The binder covers a patch of strands and adjoining loops on an archaeal putative ACR protein of the YggU family. The patch combines a few exposed hydrophobic side chains with a stretch rich in serine and positively charged residues, and the partner is a helical minibinder of 94 residues. All structures and binding effects described here are computed, and none has been measured.

Target sequence: MEAIMNALIRTGKKKFGLSFDSENELLIIEITENPEKGKANKEIIKELKKFFKSEIELVSGLKSKKKRIKISLPKQEVLNLLNNTN

Starting binder: LDKKILSLFETLAKEDGIKDQKTIILLAEHFQAFINMPPANLENEEEREDEKEFIRDTIKIFKAKGLSIKSIKKVFKEAEPKNYSKEIIKEILN

Predicted starting complex, target first:
């Protein structure tokens, strides 16, 4: 029903990017905002909702580049969507 | 989900009075994600603080779901997450 995914955030990019490190089961999320000021977290949630078409919750790492994210999809569906990227 | 991790949480959760299997599975999945996070470069002060926050957030989730501090300490003792500093974990748990 829900997937718990680790994410590593890379800031200061020209556009949003999402890739998947399958060896570590780690989302690599590139954002345009800096990590502080709440704007980074809003960008992450907005873009992940758009990509996964589901609810997104940052459950850990609100002030950190290392985050844990809850995605309201079965884990296998999350992995299937990630395998279709880039 | 690693069955050894699930079994550990089933045992400890039942001792703490947690009977809902969905809650037990979610706890185990949070811990599995926690232990699978790649290790921090502890010479980097930002990464050291990120590791501390990640540990604290995980413990907070466990407490919010009803795990006792005794059970939380036992999880970390038995699983011995190798990607994390034992010293930092002990400091936060004490």
């Amino acid at each position: 029903m829900e997937a718990i995914m680790n994410a590593l955030i890379r800031t200061g990019k020209k556009k949003f990017g999402l890739s998947f490190d399958s060896e570590n089961e780690l989302l690599i999320i590139e954002i345009t905002e800096n990590p502080e000021k709440g704007k980074a977290n809003k960008e992450i949630i907005k873009e992940l909702k758009k990509f996964f078409k589901s609810e997104i919750e940052l459950v850990s790492g609100l002030k950190s580049k290392k985050k844990r994210i809850k995605i309201s999809l079965p884990k296998q569906e999350v992995l299937n969507l990630l395998n279709n990227t880039n | 989900l690693d069955k050894k991790i699930l079994s550990l949480f089933e045992t400890l959760a039942k001792e703490d009075g947690i009977k809902d299997q969905k809650t037990i599975i979610l706890l185990a999945e949070h811990f599995q994600a926690f232990i699978n996070m790649p290790p921090a470069n502890l010479e980097n002060e930002e990464e050291r603080e990120d590791e501390k926050e990640f540990i604290r957030d995980t413990i907070k989730i466990f407490k919010a779901k009803g795990l006792s501090i005794k059970s939380i300490k036992k999880v970390f003792k038995e699983a011995e997450p190798k990607n994390y500093s034992k010293e930092i974990i002990k400091e936060i748990l004490n």

At the start, the binder's second helix lies over target Ile4, Asn6 and Val59. The following loop reaches target Leu26 and Lys66, and the third helix runs along the target from Ser60 to Arg68. Every replacement is made in the binder and judged against the parent sequence, meaning the best design up to that point.

## Design 1: Ile61Leu

Ile61Leu, in the third helix, is predicted to be harmful. The isoleucine only grazes target Val59 and Arg68, and leucine makes no lasting contact at all. Binder Glu53 also loses contacts with target Gly61 and Lys63, so the different branching may shift how the helix sits.

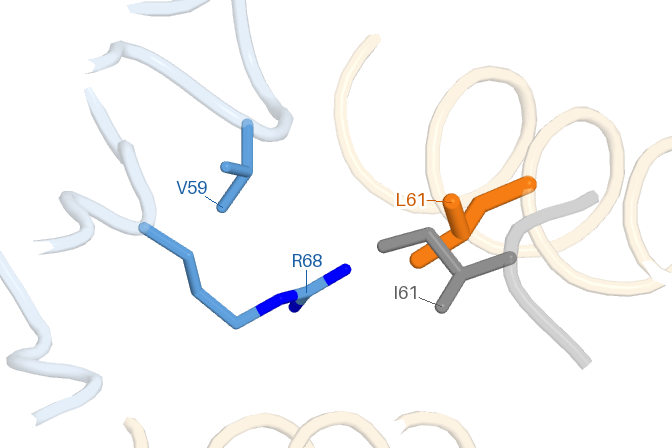
Ile61Leu near target Val59 and Arg68, with the old side chain in gray, the new one in orange and target residues in blue. Each close-up shows one of several predicted models, with close polar atoms joined by dashes; only those that persist from model to model count as bonds in the text.

## Design 2: Phe34Gln

Phe34Gln, in the second helix, ranks level with the parent sequence and is not kept. Both side chains merely brush target Arg68. Binder His30 and Ala33 gain contacts with that arginine while some packing on target Val59 and Ser60 goes. The aromatic ring appears dispensable.

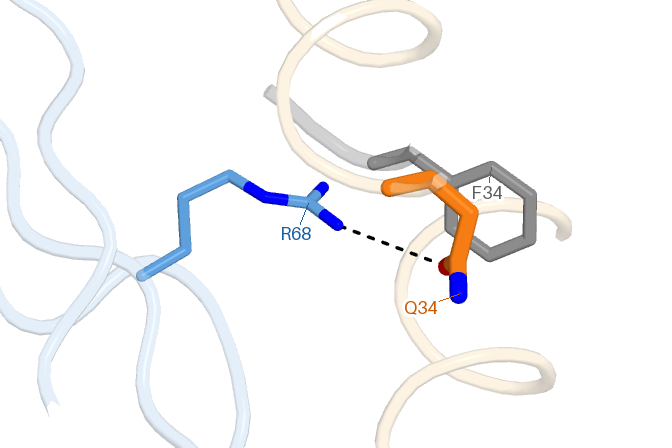
Phe34Gln beside target Arg68.

## Design 3: Phe34Leu

With Phe34Leu, the design ranks lower. Leucine is just as marginal a neighbor of target Arg68, while the binder's loop loses packing on target Asn24 and Leu26, and binder Glu46 loses its salt bridge to target Lys65. Since polar glutamine is tolerated, hydrophobicity does not seem to be what this position needs.

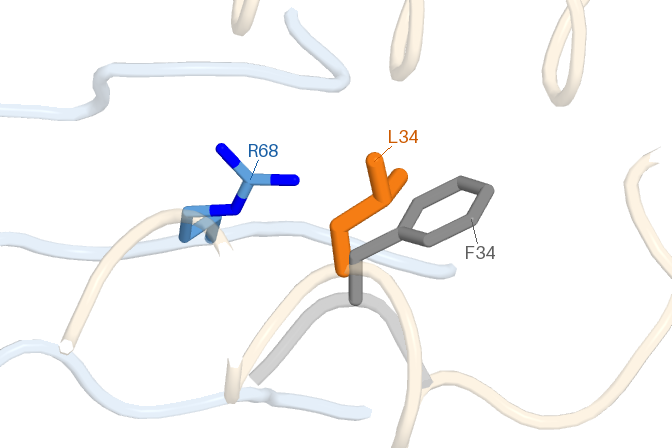
Phe34Leu shown with target Arg68.

## Design 4: Asp57Glu

Asp57Glu is predicted to be very harmful. From the third helix, the aspartate rests against target Ser60 and hydrogen bonds to it and to the backbone of target Gly61. The glutamate version yields no reliable model of the complex. The charge is unchanged, so the likely problem is an extra methylene in a spot that suits a short side chain.

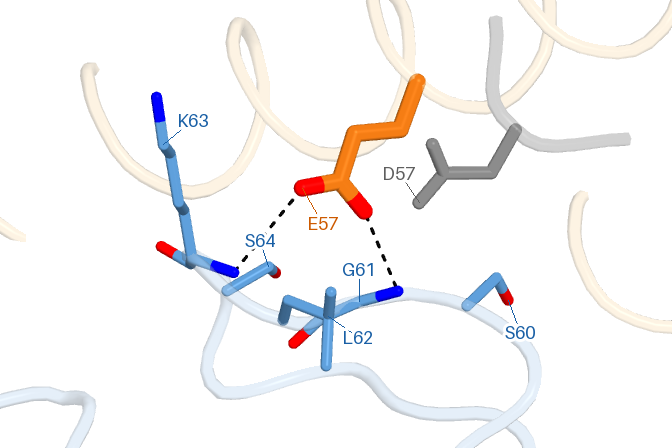
Asp57Glu alongside the target segment from Ser60 to Ser64.

## Design 5: Glu29Pro

Glu29Pro ranks far lower, and no convincing bound arrangement emerges. The glutamate has only fleeting contact with target Glu2 and Ile4, so lost side-chain interactions are an unlikely cause. Proline cannot donate a backbone hydrogen bond and probably distorts the second helix where it crosses target Ile4.

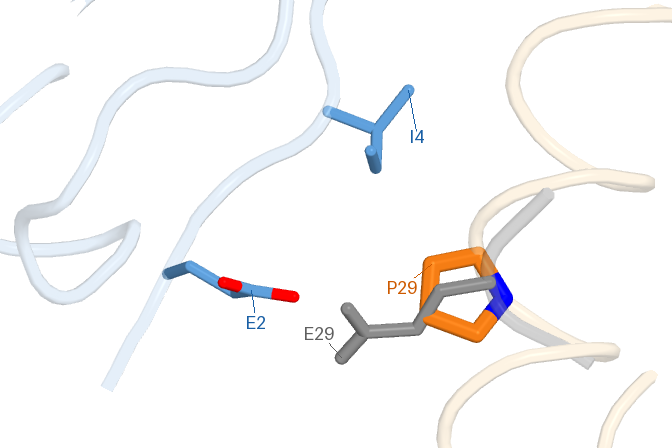
Glu29Pro near target Glu2 and Ile4.

## Design 6: Thr58Glu

The prediction for Thr58Glu is that it is harmful. Threonine in the third helix hydrogen bonds to target Arg68, whereas glutamate forms a salt bridge with it and adds a hydrogen bond to target Ser60. However, binder His30 comes off target Ile4 and Val59. Accommodating the longer side chain may cost more in packing than the charge pair returns.

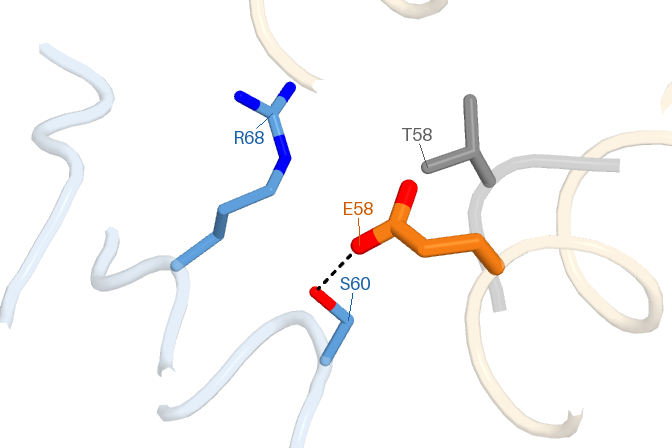
Thr58Glu with target Ser60 and Arg68.

## Design 7: Phe34Met

Phe34Met ranks below the parent sequence. Methionine, like phenylalanine, hardly reaches target Arg68, and binder His30 stops packing against target Ile4. Binder His30 and Ala33 pick up the same arginine contacts as with glutamine and leucine, so those gains cannot explain why the variants differ.

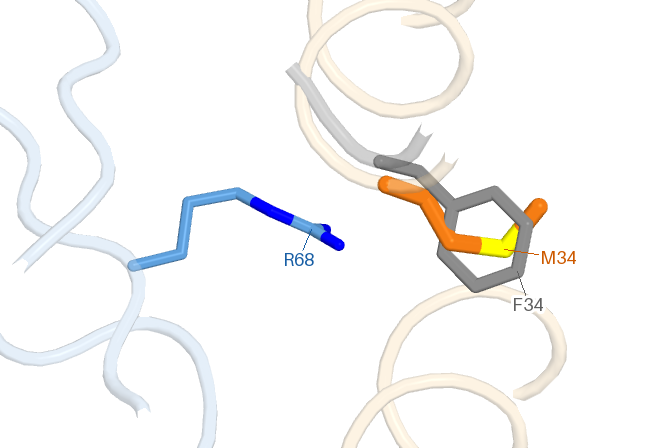
Phe34Met next to target Arg68.

## Design 8: Asn44Leu

Asn44Leu is predicted to be helpful, and this design becomes the parent sequence. Neither side chain at this loop position stays in contact with the target. Binder Ala33 gains packing on target Arg68, but contacts with target Asn24, Leu26 and Lys65 are lost. The interface does not explain the improvement, although an effect on the loop's own shape is possible.

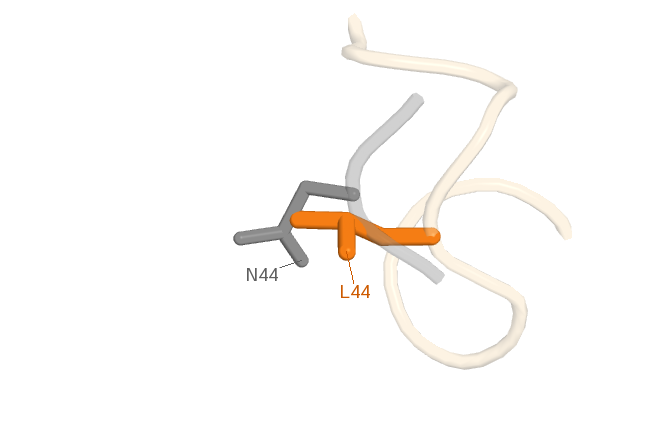
Asn44Leu, with no target residue close enough to be drawn.

## Design 9: Glu53Lys

Glu53Lys ranks much lower than the new parent sequence. Glutamate in the third helix packs against target Gly61, whereas lysine lies against target Lys63. Binder Phe54 and Asp57 both lose interactions with target Ser60, though binder Glu51 gains a salt bridge to target Lys66. A positive charge facing this lysine-rich loop plausibly pushes the helix out of place.

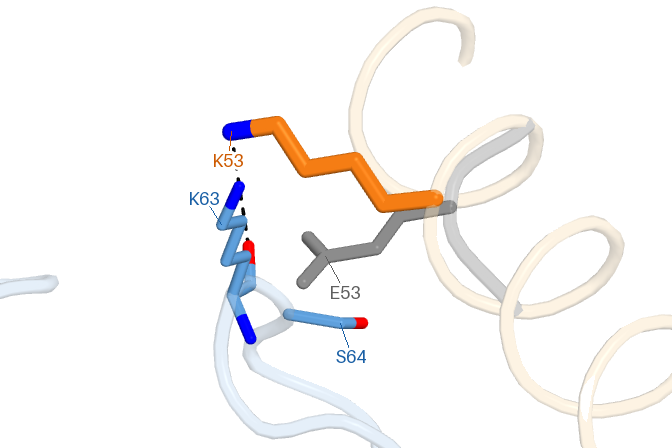
Glu53Lys near target Lys63 and Ser64, with the old binder laid onto the new pose.

## Design 10: His30Trp

For His30Trp, the predicted effect is severely harmful. Histidine in the second helix fits against target Ile4 and Val59, and with tryptophan the binder has no dependable placement on the target. The larger double ring is probably too bulky for the space above these strands.

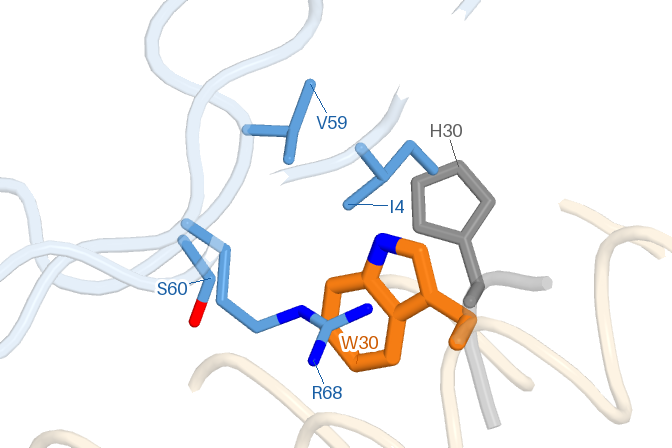
His30Trp among target Ile4, Val59, Ser60 and Arg68.

## Design 11: Phe54Glu

Phe54Glu ranks higher and is carried forward. The phenylalanine in the third helix packs against target Ser60, Gly61 and Lys66, while glutamate makes only light contact with target Ser60 and Arg68 in this model. Despite the lost packing, an acidic group may suit these polar, positively charged surroundings better than an aromatic ring.

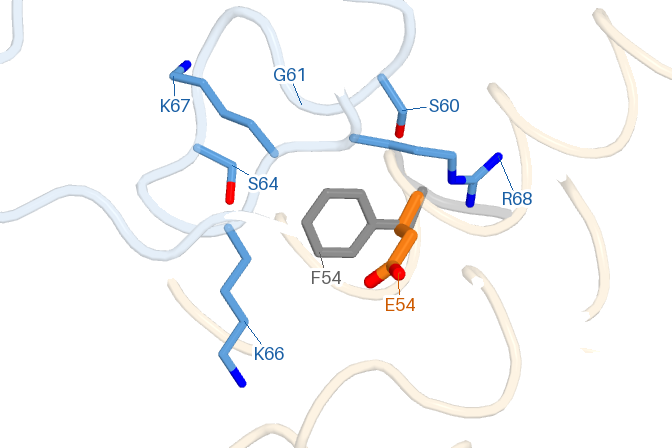
Phe54Glu facing target Ser60, Gly61, Ser64, Lys66, Lys67 and Arg68.

## Design 12: Leu27Met and Ala40Tyr

Together, Leu27Met and Ala40Tyr are predicted to be helpful, and both enter the parent sequence. Position 27, in the second helix, has no stable target contact before or after. In the loop, alanine scarcely reaches target Lys66, but tyrosine packs against it, as aromatic rings often do along a lysine's hydrocarbon chain. Binder Glu53 and Asp57 give up some interactions with target Ser60 through Leu62. Tyrosine supplies the visible new contact, but the credit cannot be divided between the replacements.

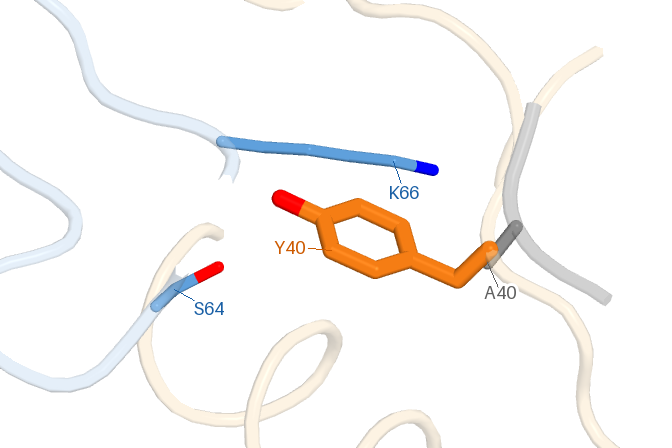
Ala40Tyr with target Ser64 and Lys66.

## Design 13: Asp50Tyr

Asp50Tyr is predicted to be harmless, but it brings no gain and is not adopted. Aspartate in the third helix packs against target Ser64 and hydrogen bonds to it. Tyrosine keeps the packing, extends it to target Lys63 and bonds to that lysine's backbone instead. This site seems able to trade one set of interactions for another.

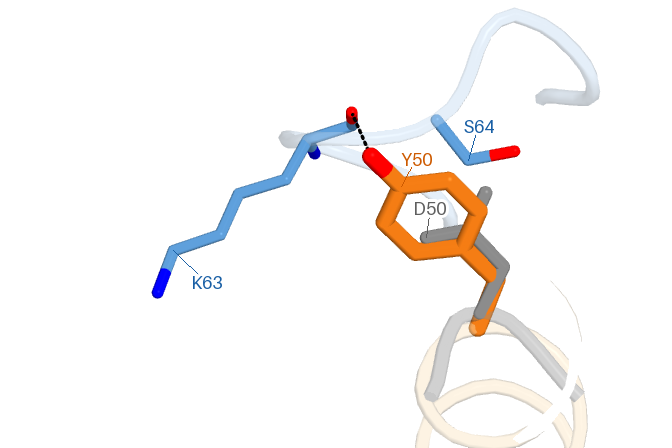
Asp50Tyr beside target Lys63 and Ser64.

## Design 14: Tyr40Glu

Tyr40Glu drops the design far down the ranking. Glutamate still packs against target Lys66 but forms no salt bridge with it. Binder Glu54, which in the current parent sequence hydrogen bonds to target Ser60 and pairs with target Arg68, loses both interactions. The ring may help seat the binder in a way that an opposite charge cannot.

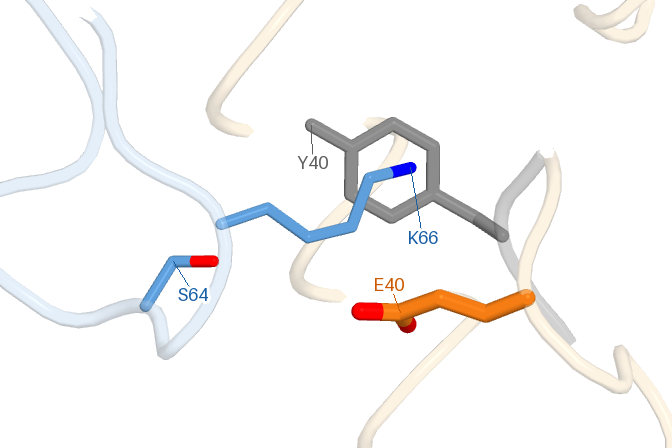
Tyr40Glu near target Ser64 and Lys66.

## Design 15: His30Asp

His30Asp is predicted to be harmful. Histidine now hydrogen bonds to target Arg68 as well as packing on target Ile4 and Val59. Aspartate makes a salt bridge with the arginine and keeps the isoleucine contact, but loses the valine. Taken with the tryptophan result, this suggests that a medium-sized polar ring best spans the hydrophobic and charged parts of the site.

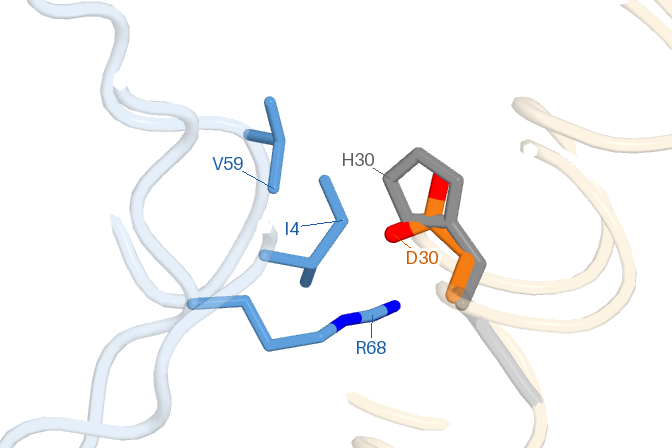
His30Asp with target Ile4, Val59 and Arg68.

## Design 16: Tyr40Leu

The Tyr40Leu design ranks far lower. Leucine packs against target Leu8 as well as Lys66, yet binder Pro38 and Pro39 lose their backbone hydrogen bonds to that lysine, and binder His30 loses its bond to target Arg68. Neither an acid nor an aliphatic group stands in for tyrosine, which points to its flat ring, or possibly its hydroxyl, as the useful feature.

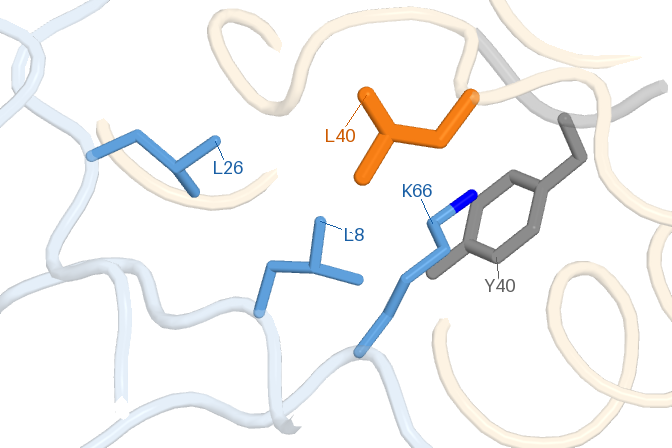
Tyr40Leu near target Leu8, Leu26 and Lys66, with the old binder laid onto the new pose.

## Design 17: Glu54Pro

Glu54Pro comes out as harmful in the prediction. The glutamate's hydrogen bond to target Ser60 and salt bridge to target Arg68 give way to faint contact, and binder Asp50 no longer packs on target Ser64. Proline removes the charge and may also bend the third helix, so either effect could contribute.

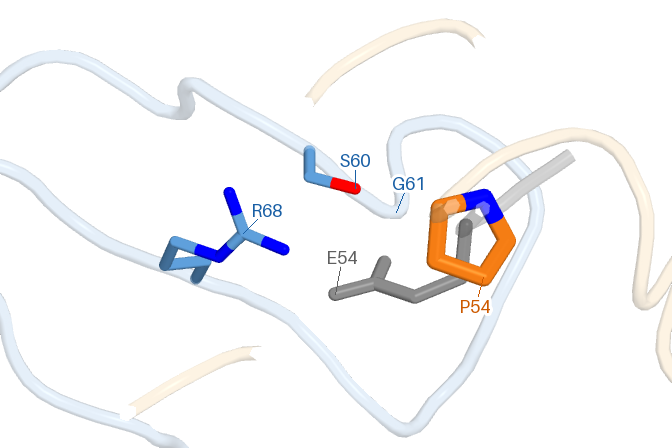
Glu54Pro opposite target Ser60, Gly61 and Arg68.

## Design 18: Glu47Ile and Glu54Lys

Combining Glu47Ile with Glu54Lys ranks much lower and leaves no trustworthy model of the complex. In the parent sequence, binder Glu47 only skims target Lys66, while binder Glu54 engages target Ser60 and Arg68. The pair removes acids from the third helix and puts a positive charge near the arginine. Repulsion is a reasonable explanation, but neither replacement is tested alone.

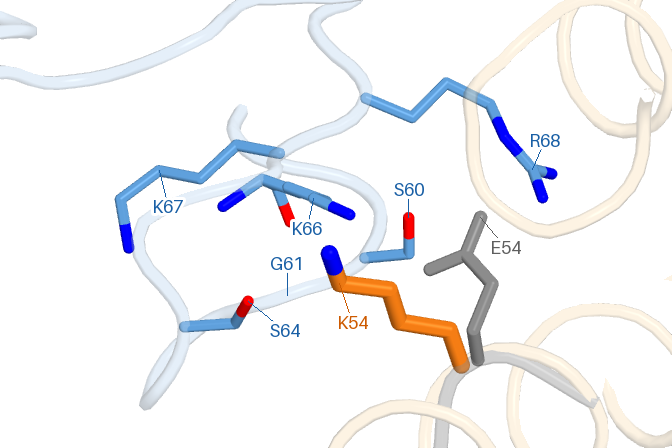
Glu54Lys near target Ser60, Gly61, Ser64, Lys66, Lys67 and Arg68, with the variant laid onto the earlier design's pose.

## The resulting binder

The best overall is design 12, which carries Leu27Met, Ala40Tyr, Asn44Leu and Phe54Glu. It ranks far higher than the starting binder, and its interface is predicted with confidence.

Final binder: LDKKILSLFETLAKEDGIKDQKTIILMAEHFQAFINMPPYNLELEEEREDEKEEIRDTIKIFKAKGLSIKSIKKVFKEAEPKNYSKEIIKEILN

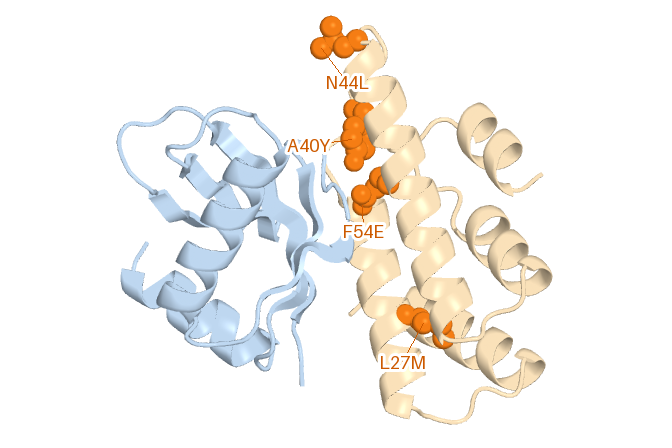
The whole final complex, with the target in pale blue, the binder in pale orange and side chains that differ from the start as orange spheres.

## What this target wants

Over target Ile4 and Val59, the predictions favor an unbroken second helix, with binder Leu26 and Glu29 covering the isoleucine and His30 reaching both residues and target Arg68. Binder Ala33 and Met37 meet target Asn6. At target Lys66, the favored arrangement has backbone hydrogen bonds from binder Pro38 and Pro39, with tyrosine at position 40 alongside. Leucine at binder position 44 is also preferred, for reasons the contacts leave open.

Along the target's Ser60 to Arg68 stretch, the models favor acidic or small polar binder residues of the right length: glutamate at 53 and 54, aspartate at 57 and threonine at 58. Isoleucine is preferred to leucine at 61, while position 50 accepts aspartate or tyrosine and position 34 phenylalanine or glutamine.

The predictions argue against lysine facing this positive surface, proline within the contacting helices, and longer or bulkier side chains at binder positions 30, 57 and 58. They also discourage adding a salt bridge to target Arg68 at the expense of packing on target Ile4 or Val59.